Designing a minibinder against Pcc1

The target was the transcription factor Pcc1, a small protein from the Saccharomycetales yeasts. Its binding site comprised an exposed β-strand and the face of a neighbouring helix, with nonpolar side chains between them and charged ones around the rim.

Target sequence: MSLDYKLELRVPFETARQAEIAYNSLIPDPVLKGNEININYSVDNNELVANFAGVSDKMIRVAISNTIDNIKVIIETMDAFDGKKDQTWSVEAKE

Starting binder, 92 residues: DEEEEEEEEEGGKKIKIYRKDKDKDDIFYIKEEEGIDENGNPYLSLIIKRERKKNKRRYWVRFKLNKGMVDKEEIKELKQDLDDFADFVLSR

Backbone model:
Amino acid sequence: MSLDYKLELRVPFETARQAEIAYNSLIPDPVLKGNEININYSVDNNELVANFAGVSDKMIRVAISNTIDNIKVIIETMDAFDGKKDQTWSVEAKE
Amino acid sequence: DEEEEEEEEEGGKKIKIYRKDKDKDDIFYIKEEEGIDENGNPYLSLIIKRERKKNKRRYWVRFKLNKGMVDKEEIKELKQDLDDFADFVLSR
């Protein structure tokens, strides 16, 4: 049985940089499930793109739920760093 | 406690569009389409689009699955997960 079930998820961020950060946070994991699920991440401008291929509808749903959970953590981390990204820790070193 | 806006079905393709202003600052659309693709395969397509008017932040997702390989309960759960995710993104 091949990876015949396909899905594409696009998550827009406020900037292309944010999408790249999310992409870099996600790419270390895709290799782990190549037999039953394949996930390819990419960046299209300010959008994080995830293309899923799986052996079943359920595998796709489980995989996308896991990816969504990871993206939520990334978004929360970006928000927390914005709150911690004050003047004191170097974000405006030349100012 | 916000509900999705109830909507109309259009004839031909089974297209359901739920347009709902989730609150006065949001635009929310779900478009569900069933049909036959160019290869003759039945498909199910779902597009969720949300836009917060105040800051123009948008969220959308699109997928297309062959209907013959689609469990309707899995699609229902997927719609819920995507809708919850959109709420998460837009509420920030």

All structures and binding effects described here were predicted by computation, and none was measured.

The binder laid its fifth strand beside the target strand spanning Tyr5 to Pro12. A loop then led into the binder's helix, which ran along the target helix from Asp57 to Asp79. Each trial mutated the reference, meaning the leading design at that point, and was compared with it.

Trial 1 combined Leu65→Tyr in the strand, Met69→Leu in the loop and Asp81→Ser in the helix, and it matched the reference in silico. Tyr65 only grazed the target's Lys6, as leucine had. Met69 had rested against the target's Asp4 and Tyr5, whereas Leu69 merely brushed Tyr5 and Asp57. Ser81 gave up a hydrogen bond to the target's Ser65, and the binder shifted. The mutations were not kept.

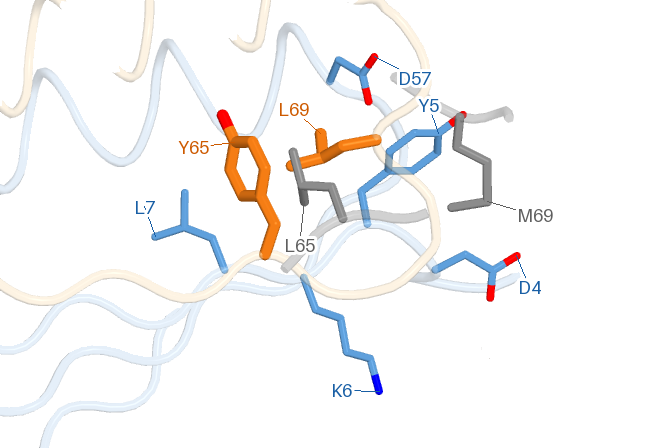
Met69→Leu and Leu65→Tyr near the target's Asp4, Tyr5, Lys6 and Asp57, with old side chains gray, new ones orange and target residues blue. The close-ups each come from a single predicted structure, whose polar contacts are dashed; the text goes by what most predictions agree on, which may be fewer bonds.

Trial 2, with Arg57→Tyr and Val61→Ala in the strand and Phe88→Gln in the helix, underperformed in silico. Originally, Arg57 formed a salt bridge with the target's Glu14, Val61 touched its Leu9, and Phe88 lay against its Lys72, Ile75 and Glu76. The variant could not be placed reliably on the target. Losing a charge pair and nonpolar surface together may have been too much.

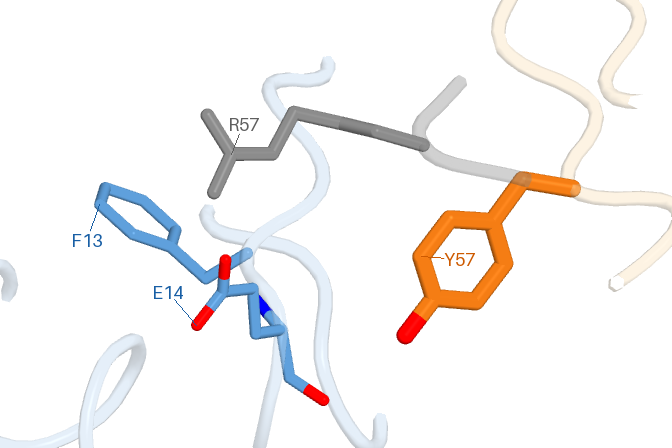
Arg57→Tyr near the target's Phe13 and Glu14, with the variant laid onto the reference's pose.

Trial 3 tested Met69→Leu alone and came out level with the reference. The branched leucine kept contact with the target's Tyr5 but not Asp4, and the binder shifted, drawing its Glu77 away from the target's Arg61. Either nonpolar residue seemed acceptable in this loop, and methionine stayed.

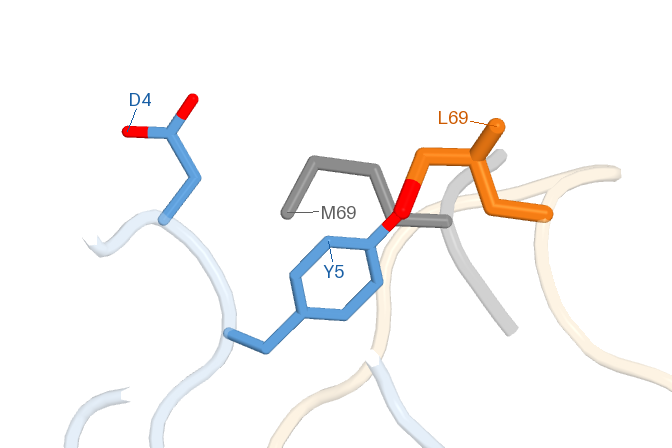
Met69→Leu beside the target's Asp4 and Tyr5.

In trial 4, Trp60→Phe, Asp71→Glu and Arg92→Gln made no appreciable difference in silico. On the strand, the smaller ring met the target's Pro12 instead of Arg10 and Glu47. In the loop, Glu71 preserved a backbone hydrogen bond to the target's Asp57. At the binder's end, neutral Gln92 lost the salt bridge to the target's Asp79, which thus appeared dispensable in this combination. The reference stood.

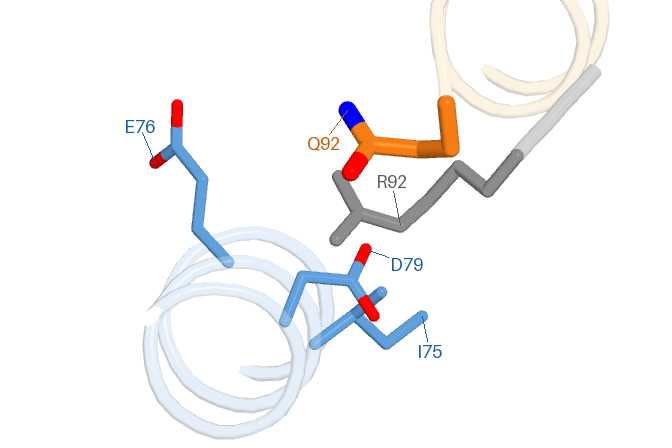
Arg92→Gln near the target's Ile75, Glu76 and Asp79.

Trial 5 introduced Arg62→Leu in the strand and outperformed the reference in silico. Arg62 had held its positive charge close to the target's Arg10. Leucine nestled against that residue, and the two formed a backbone-to-backbone hydrogen bond, the kind that joins strands into a sheet. Removing the repulsion probably let the strands pair more closely. This variant became the reference.

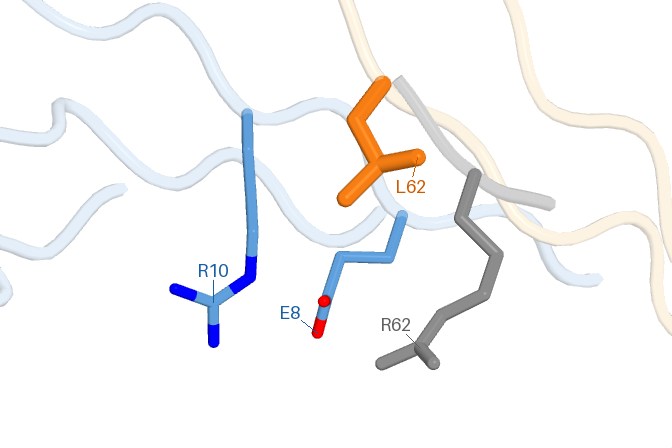
Arg62→Leu opposite the target's Glu8 and Arg10.

Trial 6, Glu77→Lys in the helix, performed on a par with the reference. Both side chains leaned on the target's Arg61, although lysine brought a like charge near it. The contacts did not explain why this repulsion was tolerated, and glutamate was retained.

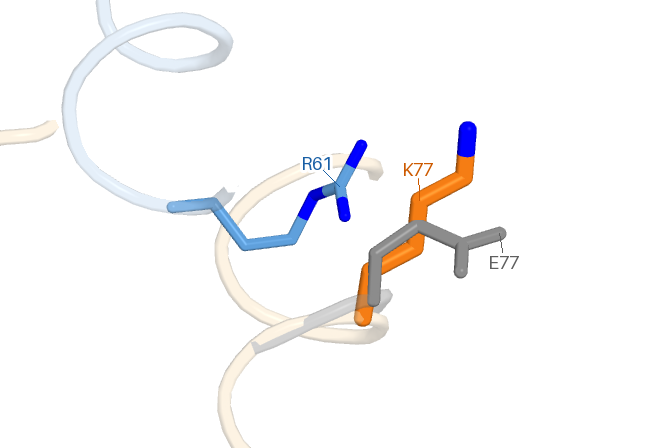
Glu77→Lys next to the target's Arg61.

For trial 7, Tyr59→Ser and Val61→Glu in the strand joined Leu78→Phe in the helix, and the variant underperformed in silico. Serine lost the tyrosine's contacts with the target's Phe13 and Ile75. Glu61 skimmed the target's Arg10 and no longer approached Leu9. Phe78 extended the leucine's contact with the target's Ile64 to Leu7, Ile60 and Arg61. Added contact at one position therefore did not guarantee a better design.

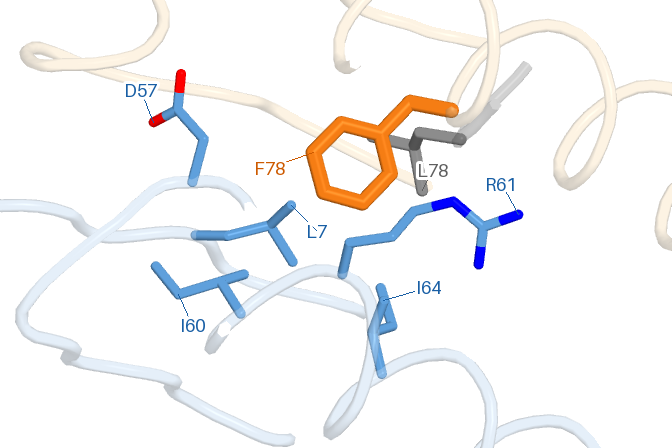
Leu78→Phe among the target's Leu7, Ile60, Arg61 and Ile64.

Trial 8 paired Val70→His in the loop with Glu74→Asp in the helix and also underperformed in silico. Valine had bonded to the target's Asp57 through the backbone, and histidine both touched and hydrogen-bonded to it. The shorter Asp74 kept the salt bridge to the target's Arg61 but left Lys58 and put its negative charge near Asp57. The binder's Lys64 also lost its backbone bond to the target's Glu8. Repulsion and looser strand pairing may both have contributed.

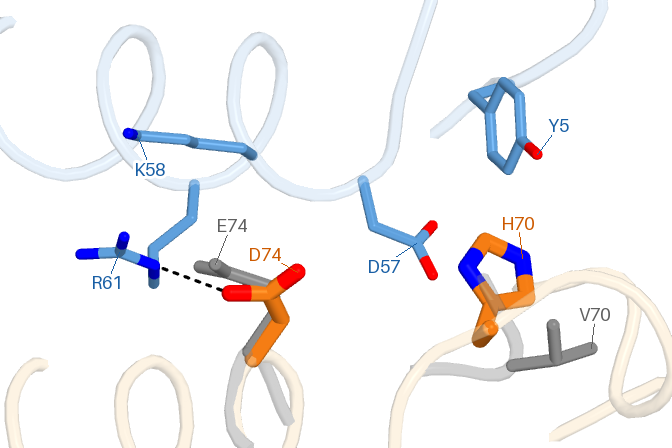
Glu74→Asp and Val70→His near the target's Asp57, Lys58 and Arg61.

Three strand mutations, Trp60→Lys, Val61→Leu and Lys64→Met, made up trial 9, which underperformed the reference in silico. Leu61 reached the target's Val11, where valine had only grazed Leu9 and Arg10, and Met64 kept the backbone bond to its Glu8. Lys60, however, hardly met the target's Pro12, which tryptophan had covered. Trading that ring for a positive charge near the target's Arg10 was a plausible cause, though it was not isolated.

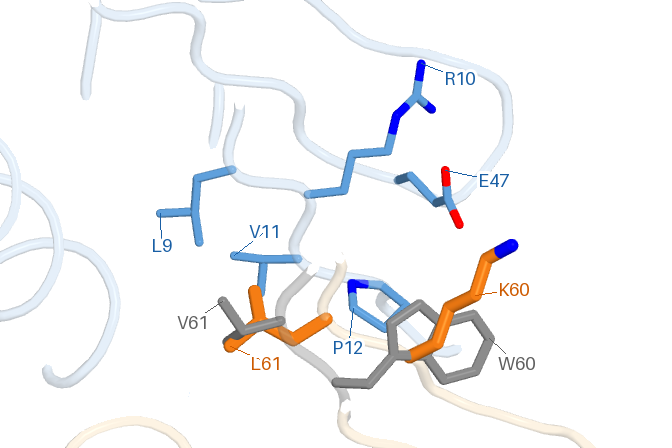
Trp60→Lys and Val61→Leu along the target's Leu9 to Pro12, with Glu47 also drawn.

Trial 10 made Glu74→Phe, Phe88→Pro and Arg92→Ile, and it underperformed severely in silico. The mutations removed the partners of the target's Arg61 and Asp79, along with the ring beside its Ile75, and no dependable binding arrangement emerged. Proline lacks the backbone hydrogen that a helix needs, so the binder's helix may also have been distorted.

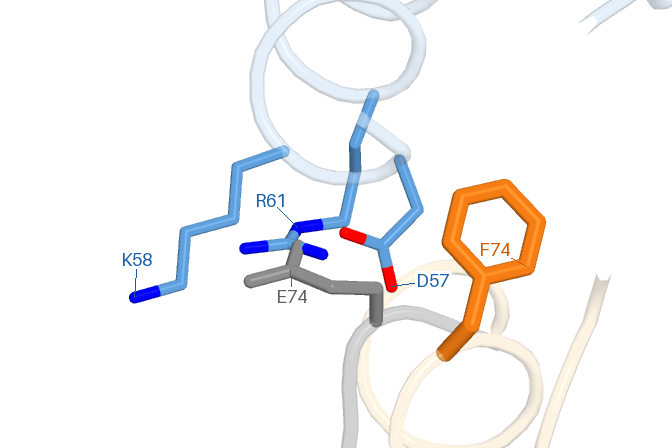
Glu74→Phe by the target's Asp57, Lys58 and Arg61.

With Arg57→Lys, trial 11 tied the reference in silico. This strand arginine had formed salt bridges with the target's Glu14 and Asp79, while lysine made only a glancing contact with Glu14. Such peripheral bridges apparently added little, perhaps because water competes for exposed charges. Arginine remained.

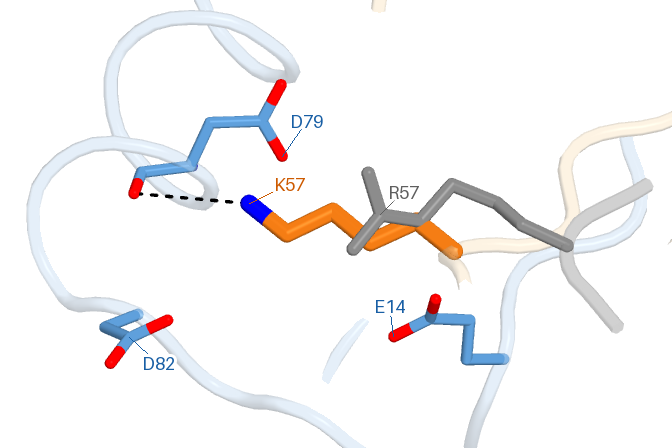
Arg57→Lys near the target's Glu14, Asp79 and Asp82.

Trial 12 brought together Lys64→Met and Glu77→Lys, leaving performance essentially unchanged. Met64 lost the backbone bond to the target's Glu8 this time, and Lys77 again sat by its Arg61. The binder's Phe63 also slipped off the target's Leu7. The contacts did not show why these losses cost so little, and neither mutation was adopted.

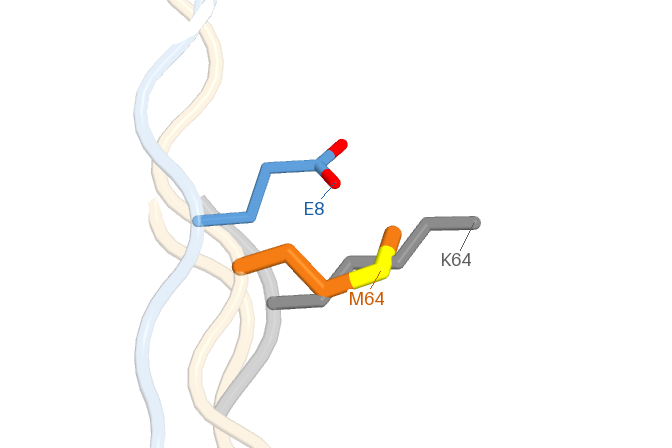
Lys64→Met opposite the target's Glu8.

Trial 13, combining Val61→Leu, Asn66→Arg and Val70→Phe, outperformed the reference in silico. Leu61 replaced valine's faint contacts with packing against the target's Leu9, Val11 and Ile68. In the loop, Phe70 exchanged a backbone bond to the target's Asp57 for a broad contact with Lys6, Leu7, Asp57 and Ile60. Arg66 lost the strand's backbone bond to the target's Lys6. Better filling of the nonpolar space between the target's strand and helix probably outweighed the lost bonds, and all three mutations were carried forward.

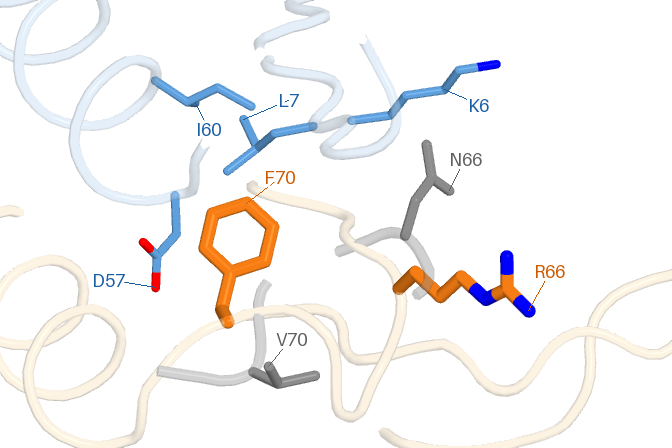
Val70→Phe and Asn66→Arg near the target's Lys6, Leu7, Asp57 and Ile60.

In trial 14, Leu65→Met in the strand and Leu82→Ala in the helix outperformed the reference by a wide margin in silico. Met65 touched the target's Leu7 just as leucine had, and neither residue at position 82 made lasting contact with the target. Elsewhere, the binder's Tyr59 gained a hydrogen bond to the backbone of the target's Pro12, and its Met69 settled against Lys6 and Leu7, while a few other contacts lapsed. The direct contacts did not explain the gain, which may have come from repacking within the binder. This became the new reference.

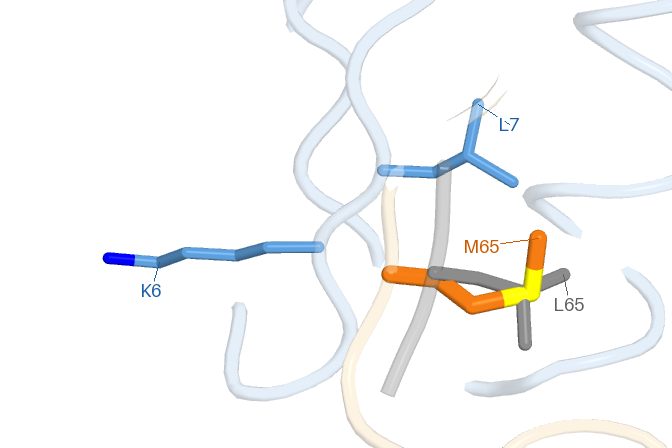
Leu65→Met beside the target's Lys6 and Leu7.

Trial 15 changed only Leu61→His and underperformed heavily in silico. Leucine had sat against the target's Val11, whereas histidine just skirted the stretch from Leu9 to Pro12. The binder's Tyr59 lost its bond to the target's Pro12, and its Asp81 lost a salt bridge to the target's Arg61. A polar ring seemed poorly suited to this greasy patch.

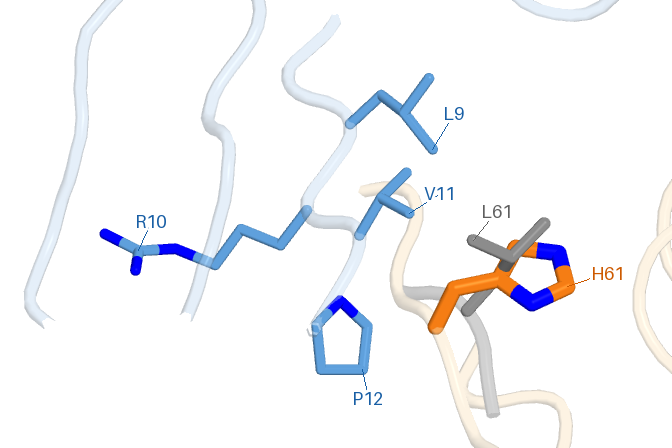
Leu61→His facing the target's Leu9, Arg10, Val11 and Pro12.

Trial 16 was the reversion Phe70→Val, which underperformed by a large margin in silico. The ring had spanned the target's Leu7, Asp57, Ile60 and Arg61, but valine reached only Asp57. The binder's Arg57 regained its salt bridge to the target's Glu14, yet its Tyr59 parted from Pro12. This single change suggested that the ring's nonpolar bulk mattered greatly to predicted binding.

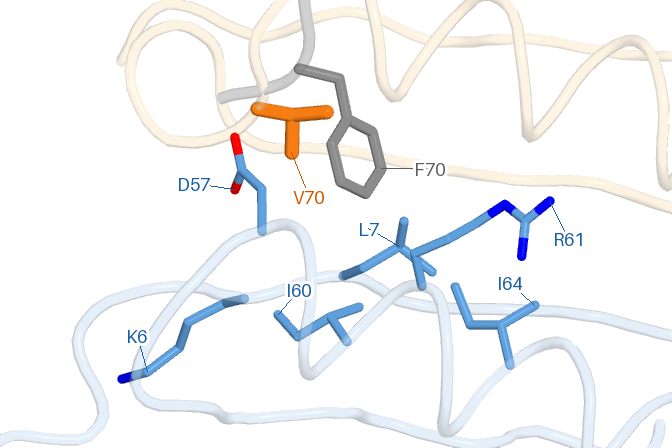
Phe70→Val near the target's Leu7, Asp57, Ile60 and Arg61.

Leu61→Glu, in trial 17, likewise underperformed sharply in silico. Glutamate abandoned the target's Val11 and scarcely reached Arg10, forming no salt bridge. The binder's Leu62 and Tyr59 also lost their packing with the target's Arg10 and Pro12, respectively. An unpaired charge probably fitted badly among nonpolar residues, which may also help explain trial 7. Leucine stayed.

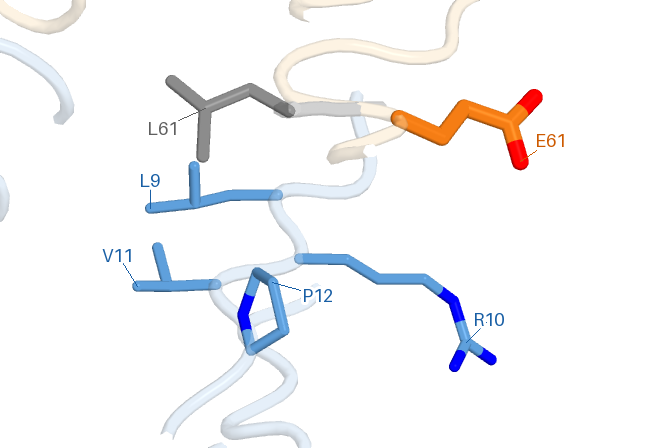
Leu61→Glu against the target's Leu9, Arg10, Val11 and Pro12.

Trial 18 combined Tyr59→Gln, Leu78→Ile and Asp81→Leu, and it outperformed the reference in silico. Gln59 gave up the tyrosine's hydrogen bond and packing with the target's Pro12, and Ile78 withdrew from its Ile64. Leu81 lay against the target's Ser65, where aspartate had instead paired with Arg61. Meanwhile, the binder's Glu74 formed a salt bridge with that arginine, and its Leu61 regained the target's Leu9. The interface may have settled more snugly, but no single mutation could be credited. All three were kept.

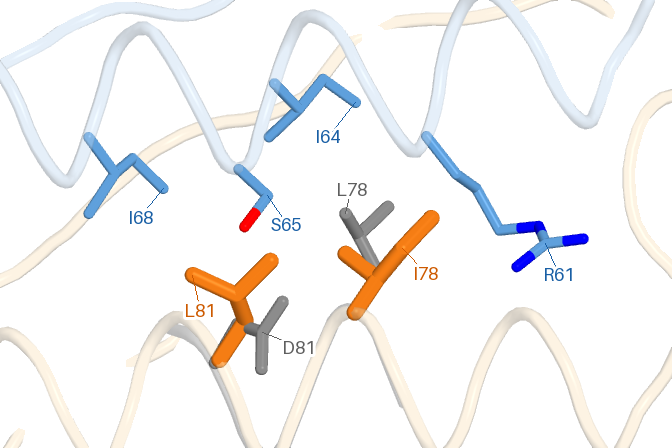
Asp81→Leu and Leu78→Ile facing the target's Arg61, Ile64, Ser65 and Ile68.

The design from trial 18 was the best overall. It far outperformed the starting binder in silico, and its interface was predicted with confidence. It carried Tyr59→Gln, Val61→Leu, Arg62→Leu, Leu65→Met, Asn66→Arg, Val70→Phe, Leu78→Ile, Asp81→Leu and Leu82→Ala.

Final sequence: DEEEEEEEEEGGKKIKIYRKDKDKDDIFYIKEEEGIDENGNPYLSLIIKRERKKNKRRQWLLFKMRKGMFDKEEIKEIKQLADDFADFVLSR

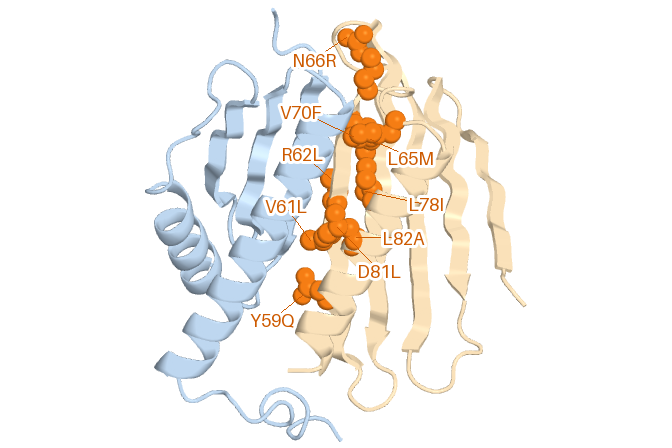
The whole final complex, with the target pale blue, the binder pale orange and side chains that differ from the start as orange spheres.

For this target, the predictions favored a binder strand paired by backbone hydrogen bonds with the target's Glu8 and Arg10, backed by nonpolar side chains. The clearest preferences were an uncharged leucine at binder position 62 opposite the target's Arg10, a leucine at 61 against its Leu9 and Val11, and a phenylalanine at 70 covering its Leu7 and Ile60. Met65 with Ala82 was strongly favored as a pair. The binder's Trp60, Phe63, Met69, Phe85 and Phe88 completed the nonpolar surface, although only Met69 was tested alone. At the rim, the binder's Glu74 and Glu77 paired with the target's Arg61, and its Arg92 with Glu76 and Asp79, but several rim salt bridges seemed expendable. The predictions argued against arginine at binder position 62, polar or charged residues at 61, a small side chain at 70, and combinations that stripped away the ring at 88.